# Antibody variants against an Algoriphagus N-acetylglutamate synthase

The target was an N-acetylglutamate synthase from Algoriphagus, possibly just one domain of it. The antibody Fv was modelled against a site made mostly of β-strands, with a mix of hydrophobic, polar and charged side chains.

Target sequence: MKTNYNQRKFKIVQTSGAGELDSDQIFVYMQKGEILTCTYSGVGVLQGNILGKVDPSTGSLIFTYHQLNDQGELSSGICQSTPEFLDSGKIRLHEKWEWLSGKKGIGESILEEI

Starting Fv: VH: QVQLQESGPGLVKPSETLSLTCTVSGFFLPLDTIHWVRQAPGKGLEWLGVIYFSETTKYNTPFTSRLTISVDTSKNQFSLKLSSVTAADTAVYYCARGAFHYIDHWGQGTLVTVSS VL: EIVLTQSPDFQSVTPKEKVTITCRASQSVTFLLHWYQQKPDQSPKLLIKHAKYLESGIPSRFSGSGSGTDFTLTINSLEAEDAATYYCQQDFGWPATFGQGTKLEIK

Here is the predicted structure of the unmutated complex.
Amino acid sequence: MKTNYNQRKFKIVQTSGAGELDSDQIFVYMQKGEILTCTYSGVGVLQGNILGKVDPSTGSLIFTYHQLNDQGELSSGICQSTPEFLDSGKIRLHEKWEWLSGKKGIGESILEEI
Amino acid sequence: QVQLQESGPGLVKPSETLSLTCTVSGFFLPLDTIHWVRQAPGKGLEWLGVIYFSETTKYNTPFTSRLTISVDTSKNQFSLKLSSVTAADTAVYYCARGAFHYIDHWGQGTLVTVSS
Amino acid sequence: EIVLTQSPDFQSVTPKEKVTITCRASQSVTFLLHWYQQKPDQSPKLLIKHAKYLESGIPSRFSGSGSGTDFTLTINSLEAEDAATYYCQQDFGWPATFGQGTKLEIK
Repeated sequence: MKTNYNQRKFKIVQTSGAGELDSDQIFVYMQKGEILTCTYSGVGVLQGNILGKVDPSTGSLIFTYHQLNDQGELSSGICQSTPEFLDSGKIRLHEKWEWLSGKKGIGESILEEI
Repeated sequence: QVQLQESGPGLVKPSETLSLTCTVSGFFLPLDTIHWVRQAPGKGLEWLGVIYFSETTKYNTPFTSRLTISVDTSKNQFSLKLSSVTAADTAVYYCARGAFHYIDHWGQGTLVTVSS
Repeated sequence: EIVLTQSPDFQSVTPKEKVTITCRASQSVTFLLHWYQQKPDQSPKLLIKHAKYLESGIPSRFSGSGSGTDFTLTINSLEAEDAATYYCQQDFGWPATFGQGTKLEIK
């Protein structure tokens, strides 16, 4: 059975490090084949985009992201997101990420499906 | 194929600085990390620290005052410096590559003995 | 810091036997636990990632299971070349930590 992220919704429930997003933002993932996409926005972030790939055997995600904040600054990063399959049938994502441009630093986040 | 090779002096005097180099073949790309792990003779593995593609470093808590990990990107070489060494720092030192979550390639290791 | 405790510390084994090694975490690491094999005088080698996924090139006699705090590495039909020390490692909590190791020797 292969994990499908299409139209599944996630929110940040824990984060550490130099991120720009908060727990109020909802990420609606879209998936076509092994391609993962997401367009997001929130407080302090005018728009962000995720483009990535889904490992069909594990459901793990590797994606880049880029975003424009409300200060007019562009930044980009890379994330590895690993799914934990909960008893409810929902997914918890364990993410490790680093900024590649615009900002500096690394971080870790946990997202949970809504 | 990734290969990692540690090099440096095998003998270091107490109170001095242990200094090692890790030469990495292949590309160092986003998501790649370089870890340093050591193993005292007859003992288990001890994680020391990591450097990310962005050159951000993180160190295991007991080592934060003594450990420096760095990279020379022009030579694709990573360095470990551990200051104020004692006999307790005698170990085989490994550099290793990971992809954030786990280590997937290990160097051969180099023994460093701290002795007068 | 998350402490990983392996059992047993040492086991003398016979070829063809099924061998089970356990790793217990002091708090949940979810599934973010990995297994390494270190043969005498060699560097460690990754066997299993994320509790159960076999690394490419590792024989199918190796398998992993568990989540949360209790994890198991199984060798279903031991071969002489499997004599080594086995370590579990977690990367859920900071800092990353290793178990103390389990040494397997051939009788």

Every structure here was predicted, and the effect of each change was judged from the computed interface, with nothing measured. Residues are numbered sequentially along each chain, and antibody residues are marked heavy or light. Each trial altered the template, meaning the best design up to that point.

## Trial 1: heavy S54I

Heavy S54I, in CDR-H2, came out far behind the starting template in the prediction. The serine had made side-chain and backbone hydrogen bonds to target Glu98. Isoleucine has no hydroxyl to offer a carboxylate, which probably mattered, although the variant could not be placed reliably.

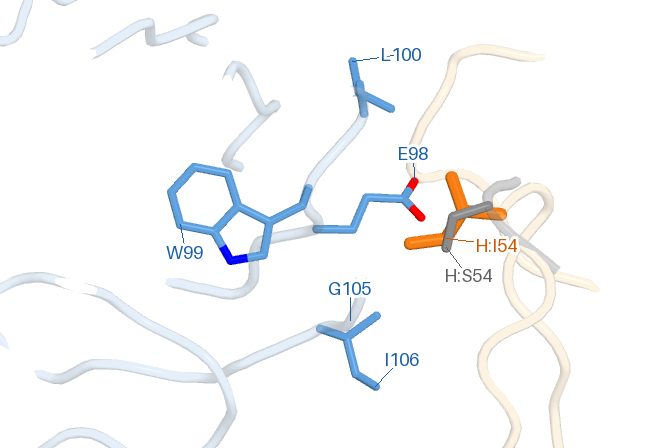
Heavy S54I laid onto the template's pose near target Glu98, Leu100 and Ile106, with the old side chain gray, the new one orange and target residues blue. Here and below, any dashes link polar atoms that lie close in one sampled model; the description keeps to bonds found in a majority of the models.

## Trial 2: light T30K

Light T30K, in CDR-L1, gave a poorer predicted binder than the template. The threonine had rested against target Glu84 and His94. A lysine might have paired with the glutamate, but the model was too uncertain to show what it did.

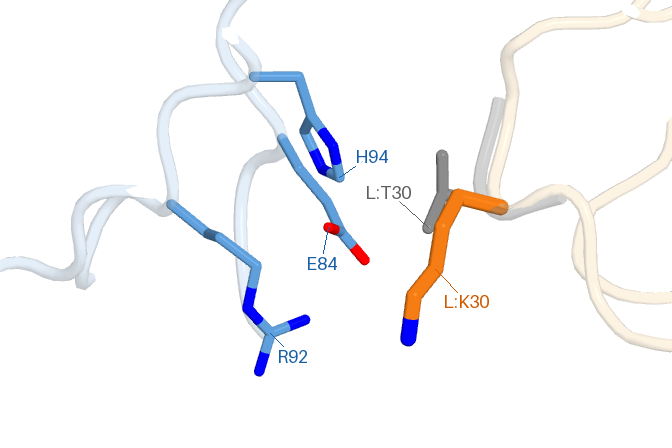
Light T30K beside target Glu84, Arg92 and His94.

## Trial 3: heavy Y52E

With heavy Y52E, in CDR-H2, predicted binding was much weaker. The tyrosine had lain against target Ile106, and no dependable pose emerged for the variant. A carboxylate was presumably a poor substitute for an aromatic ring on that hydrophobic side chain.

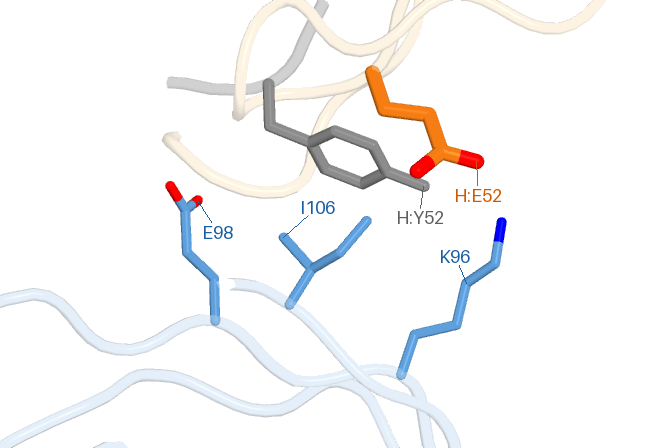
Heavy Y52E with target Lys96, Glu98 and Ile106.

## Trial 4: light F92Y

Light F92Y, in CDR-L3, was expected to reduce affinity. The phenylalanine had leaned on target His94. The added hydroxyl may have been awkward to accommodate, but the variant's placement was too doubtful to tell.

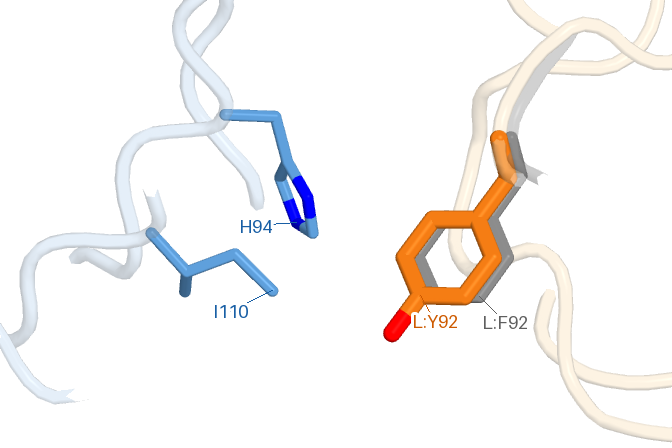
Light F92Y near target His94 and Ile110.

## Trial 5: light D91M

Light D91M, also in CDR-L3, made a far poorer predicted binder. The aspartate had held target Lys96 through a salt bridge and a backbone hydrogen bond. The model found no convincing arrangement for the variant, and losing the charge pair was the likeliest cause.

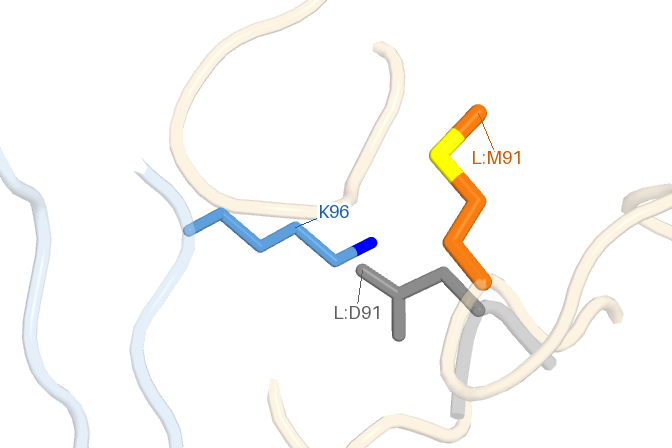
Light D91M laid onto the template's pose beside target Lys96.

## Trial 6: heavy L31W

Heavy L31W, in CDR-H1, fell behind in the prediction. The leucine had touched target Ile62, Ile78 and Gln80. Tryptophan may have been too bulky for that spot, though its contacts could not be assigned with confidence.

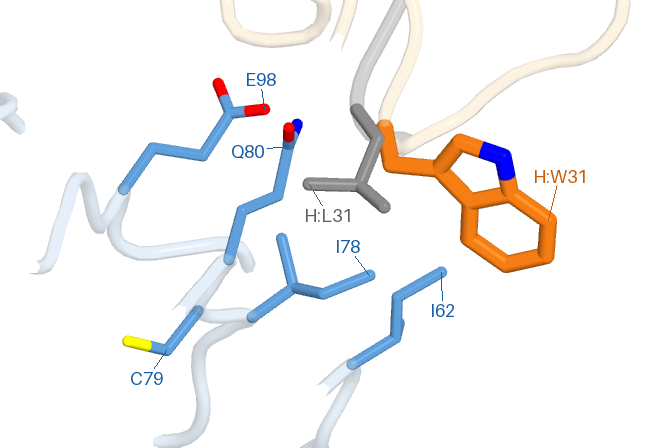
Heavy L31W among target Ile62, Ile78 and Gln80.

## Trial 7: heavy L31G

Heavy L31G came out far ahead in the prediction and replaced the starting design as the template. The leucine's contacts with target Ile62, Ile78 and Gln80 gave way to a backbone hydrogen bond from the glycine to target Glu98, and heavy Phe100 gained contact with target Gln80. Together with the tryptophan result, this suggested that bulk here kept the heavy loops from settling onto the strands.

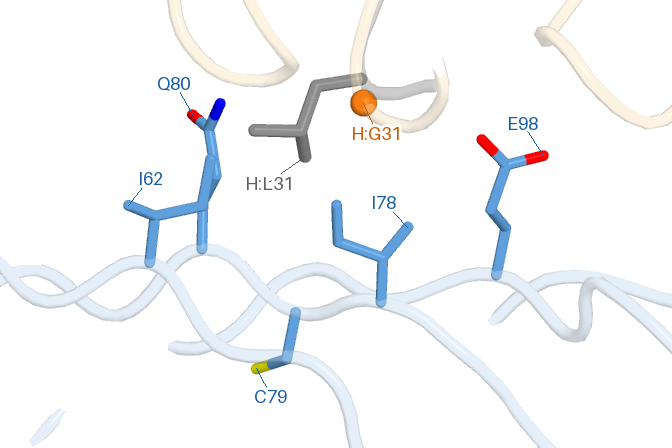
Heavy L31G with target Ile62, Ile78, Gln80 and Glu98.

## Trial 8: heavy Y52F

Heavy Y52F left predicted binding about the same and was not kept. Either ring lay against target Glu98 and Ile106, so the hydroxyl appeared dispensable. Elsewhere, light Trp94 gained a hydrogen bond to target Glu108, while light Leu32 lost touch with target His94.

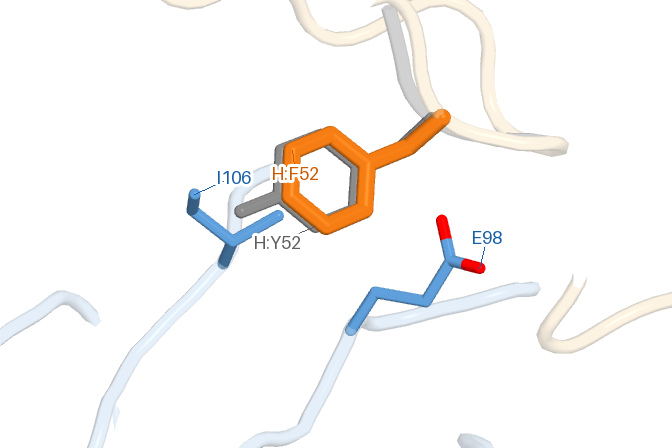
Heavy Y52F beside target Glu98 and Ile106.

## Trial 9: heavy H101Y

Heavy H101Y, in CDR-H3, finished about level in the prediction, so the histidine stayed. It had hydrogen-bonded to the backbone of target Gln80 and touched Lys96. Tyrosine packed against both residues and bonded instead to the target backbone at His94, Glu95 and Lys96, apparently an even exchange.

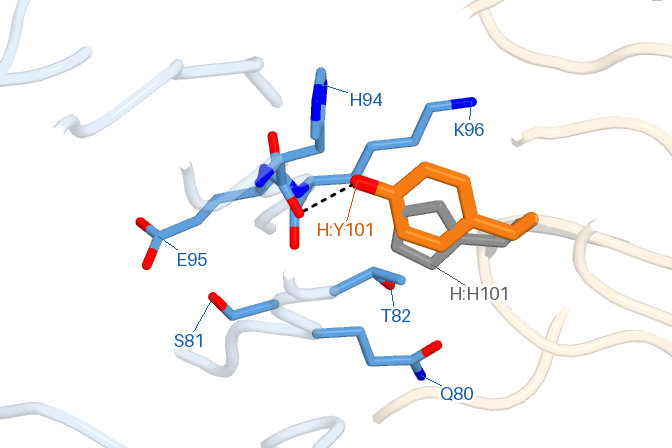
Heavy H101Y with target Gln80, His94, Glu95 and Lys96.

## Trial 10: heavy A99N

Heavy A99N, in CDR-H3, was expected to enhance affinity and joined heavy L31G in the template. Alanine and asparagine each only grazed target Gln80, so the contacts did not explain the gain.

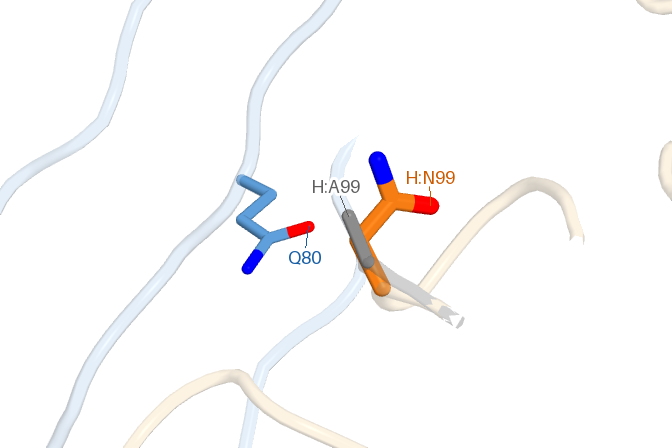
Heavy A99N near target Gln80.

## Trial 11: light F31V

With light F31V, in CDR-L1, predicted binding was stronger, and the change was carried forward. Phenylalanine had spread across target Thr82, Pro83, Glu84 and His94, whereas valine reached only Glu84. However, target Thr82 picked up packing from light Leu32 and a hydrogen bond from light His50. The smaller side chain may have let these neighbours approach the strand.

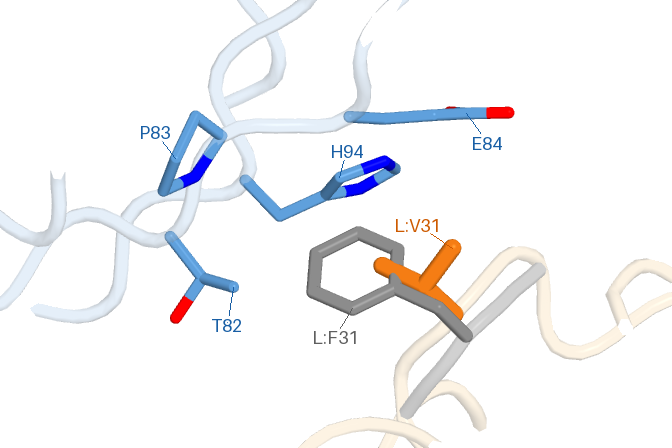
Light F31V with target Thr82, Pro83, Glu84 and His94.

## Trial 12: light L32Y

Light L32Y, in CDR-L1, was a much poorer predicted binder than the new template. Tyrosine kept the leucine's contacts with target Thr82 and His94 and added a hydrogen bond to the His94 backbone. But heavy His101 lost its bond to the target Gln80 backbone, and light Thr30 and Val31 both came away from target Glu84. The large, rigid ring probably displaced its surroundings.

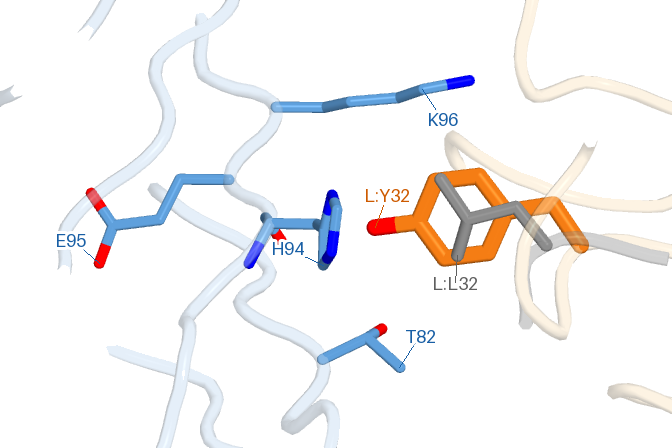
Light L32Y beside target Thr82, His94 and Lys96.

## Trial 13: light T30V

Light T30V weakened predicted binding. Valine, close to threonine in shape, still touched target Glu84 and His94, but neighbouring light Val31 lost its contact with Glu84. A wholly nonpolar side chain may have suited this polar patch less well.

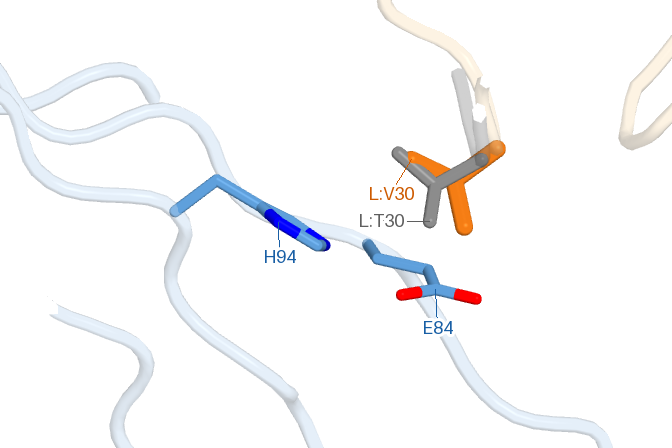
Light T30V next to target Glu84 and His94.

## Trial 14: heavy Y52F

Heavy Y52F, tried on the updated template, again made little difference to the prediction and was left out. The ring's contacts with target Glu98 and Ile106 persisted, and light Trp94 again bonded to target Glu108. This time it was light Phe92 that parted from target His94.

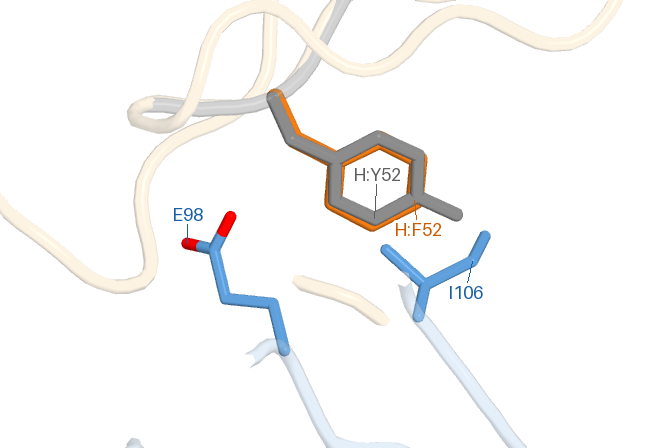
Heavy Y52F with target Glu98 and Ile106.

## Trial 15: light T30R

Expected affinity was essentially unchanged by light T30R, and the template kept threonine. Arginine preserved the contacts with target Glu84 and His94 while bringing its charge close to target Arg92. Since this was tolerated, positive charge alone was unlikely to explain the earlier lysine result.

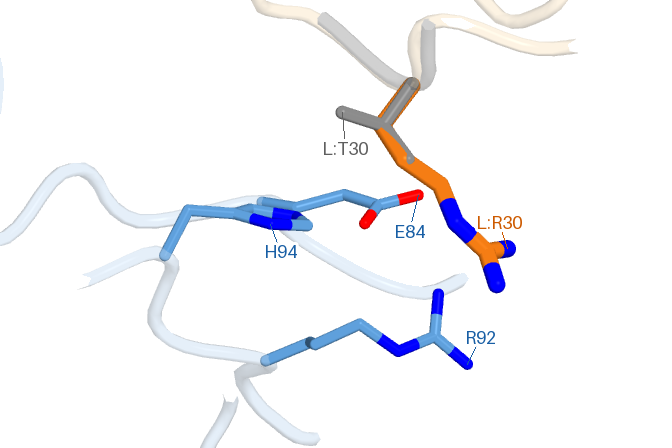
Light T30R among target Glu84, Arg92 and His94.

## Trial 16: light L32M

Light L32M roughly matched the template in the prediction and was not adopted. Methionine retained the leucine's contact with target His94 but not with Thr82. A flexible side chain of similar size seemed to fit where tyrosine had been disruptive.

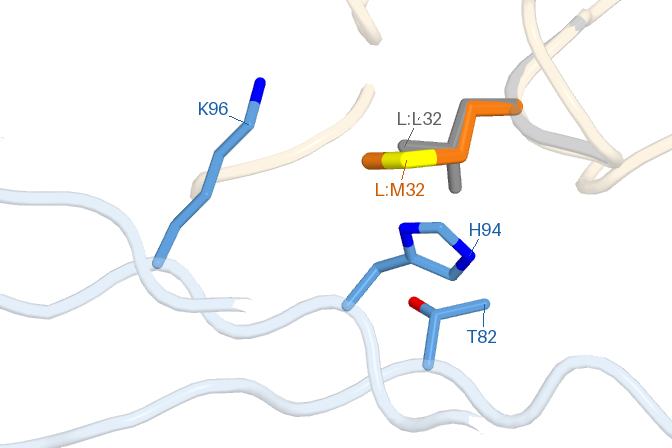
Light L32M near target Thr82, His94 and Lys96.

## The resulting design

The best design was the template from trial 11, carrying heavy L31G/A99N and light F31V. It was a far better predicted binder than the start, and its interface was modelled with confidence. In that complex, the backbone of heavy Gly31 bonded to target Gln80 rather than Glu98.

Final Fv: VH: QVQLQESGPGLVKPSETLSLTCTVSGFFLPGDTIHWVRQAPGKGLEWLGVIYFSETTKYNTPFTSRLTISVDTSKNQFSLKLSSVTAADTAVYYCARGNFHYIDHWGQGTLVTVSS VL: EIVLTQSPDFQSVTPKEKVTITCRASQSVTVLLHWYQQKPDQSPKLLIKHAKYLESGIPSRFSGSGSGTDFTLTINSLEAEDAATYYCQQDFGWPATFGQGTKLEIK

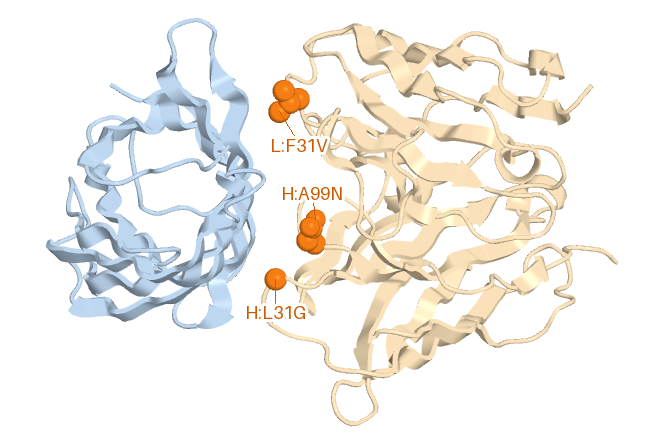
The whole final complex, with the target pale blue, the binder pale orange and the side chains that differ from the start as orange spheres.

## What this target wants from a binder

The predictions favored matched partners for two charged target residues: light Asp91 for Lys96, and the hydroxyl of heavy Ser54 for Glu98. They also favored an aromatic ring, tyrosine or phenylalanine, at heavy position 52 against target Ile106. Heavy Phe100, never varied, covered target Ile78, Gln80 and Lys96 through Glu98. Beside it, heavy position 101 accepted either histidine or tyrosine, both rings able to hydrogen-bond to the target backbone.

In the first CDR of each chain, the predictions preferred less bulk: glycine at heavy 31, valine at light 31, and leucine or methionine rather than tyrosine at light 32. They also favored threonine or arginine at light 30, phenylalanine over tyrosine at light 92 and, for unclear reasons, asparagine at heavy 99.

The changes to avoid, by these predictions, were hydrophobic replacements for the two polar anchors, an acid at heavy 52, and large rings at heavy 31 or light 31 and 32. A side chain's own contacts were an unreliable guide, because giving some up could accompany a better modelled fit for the residues around it.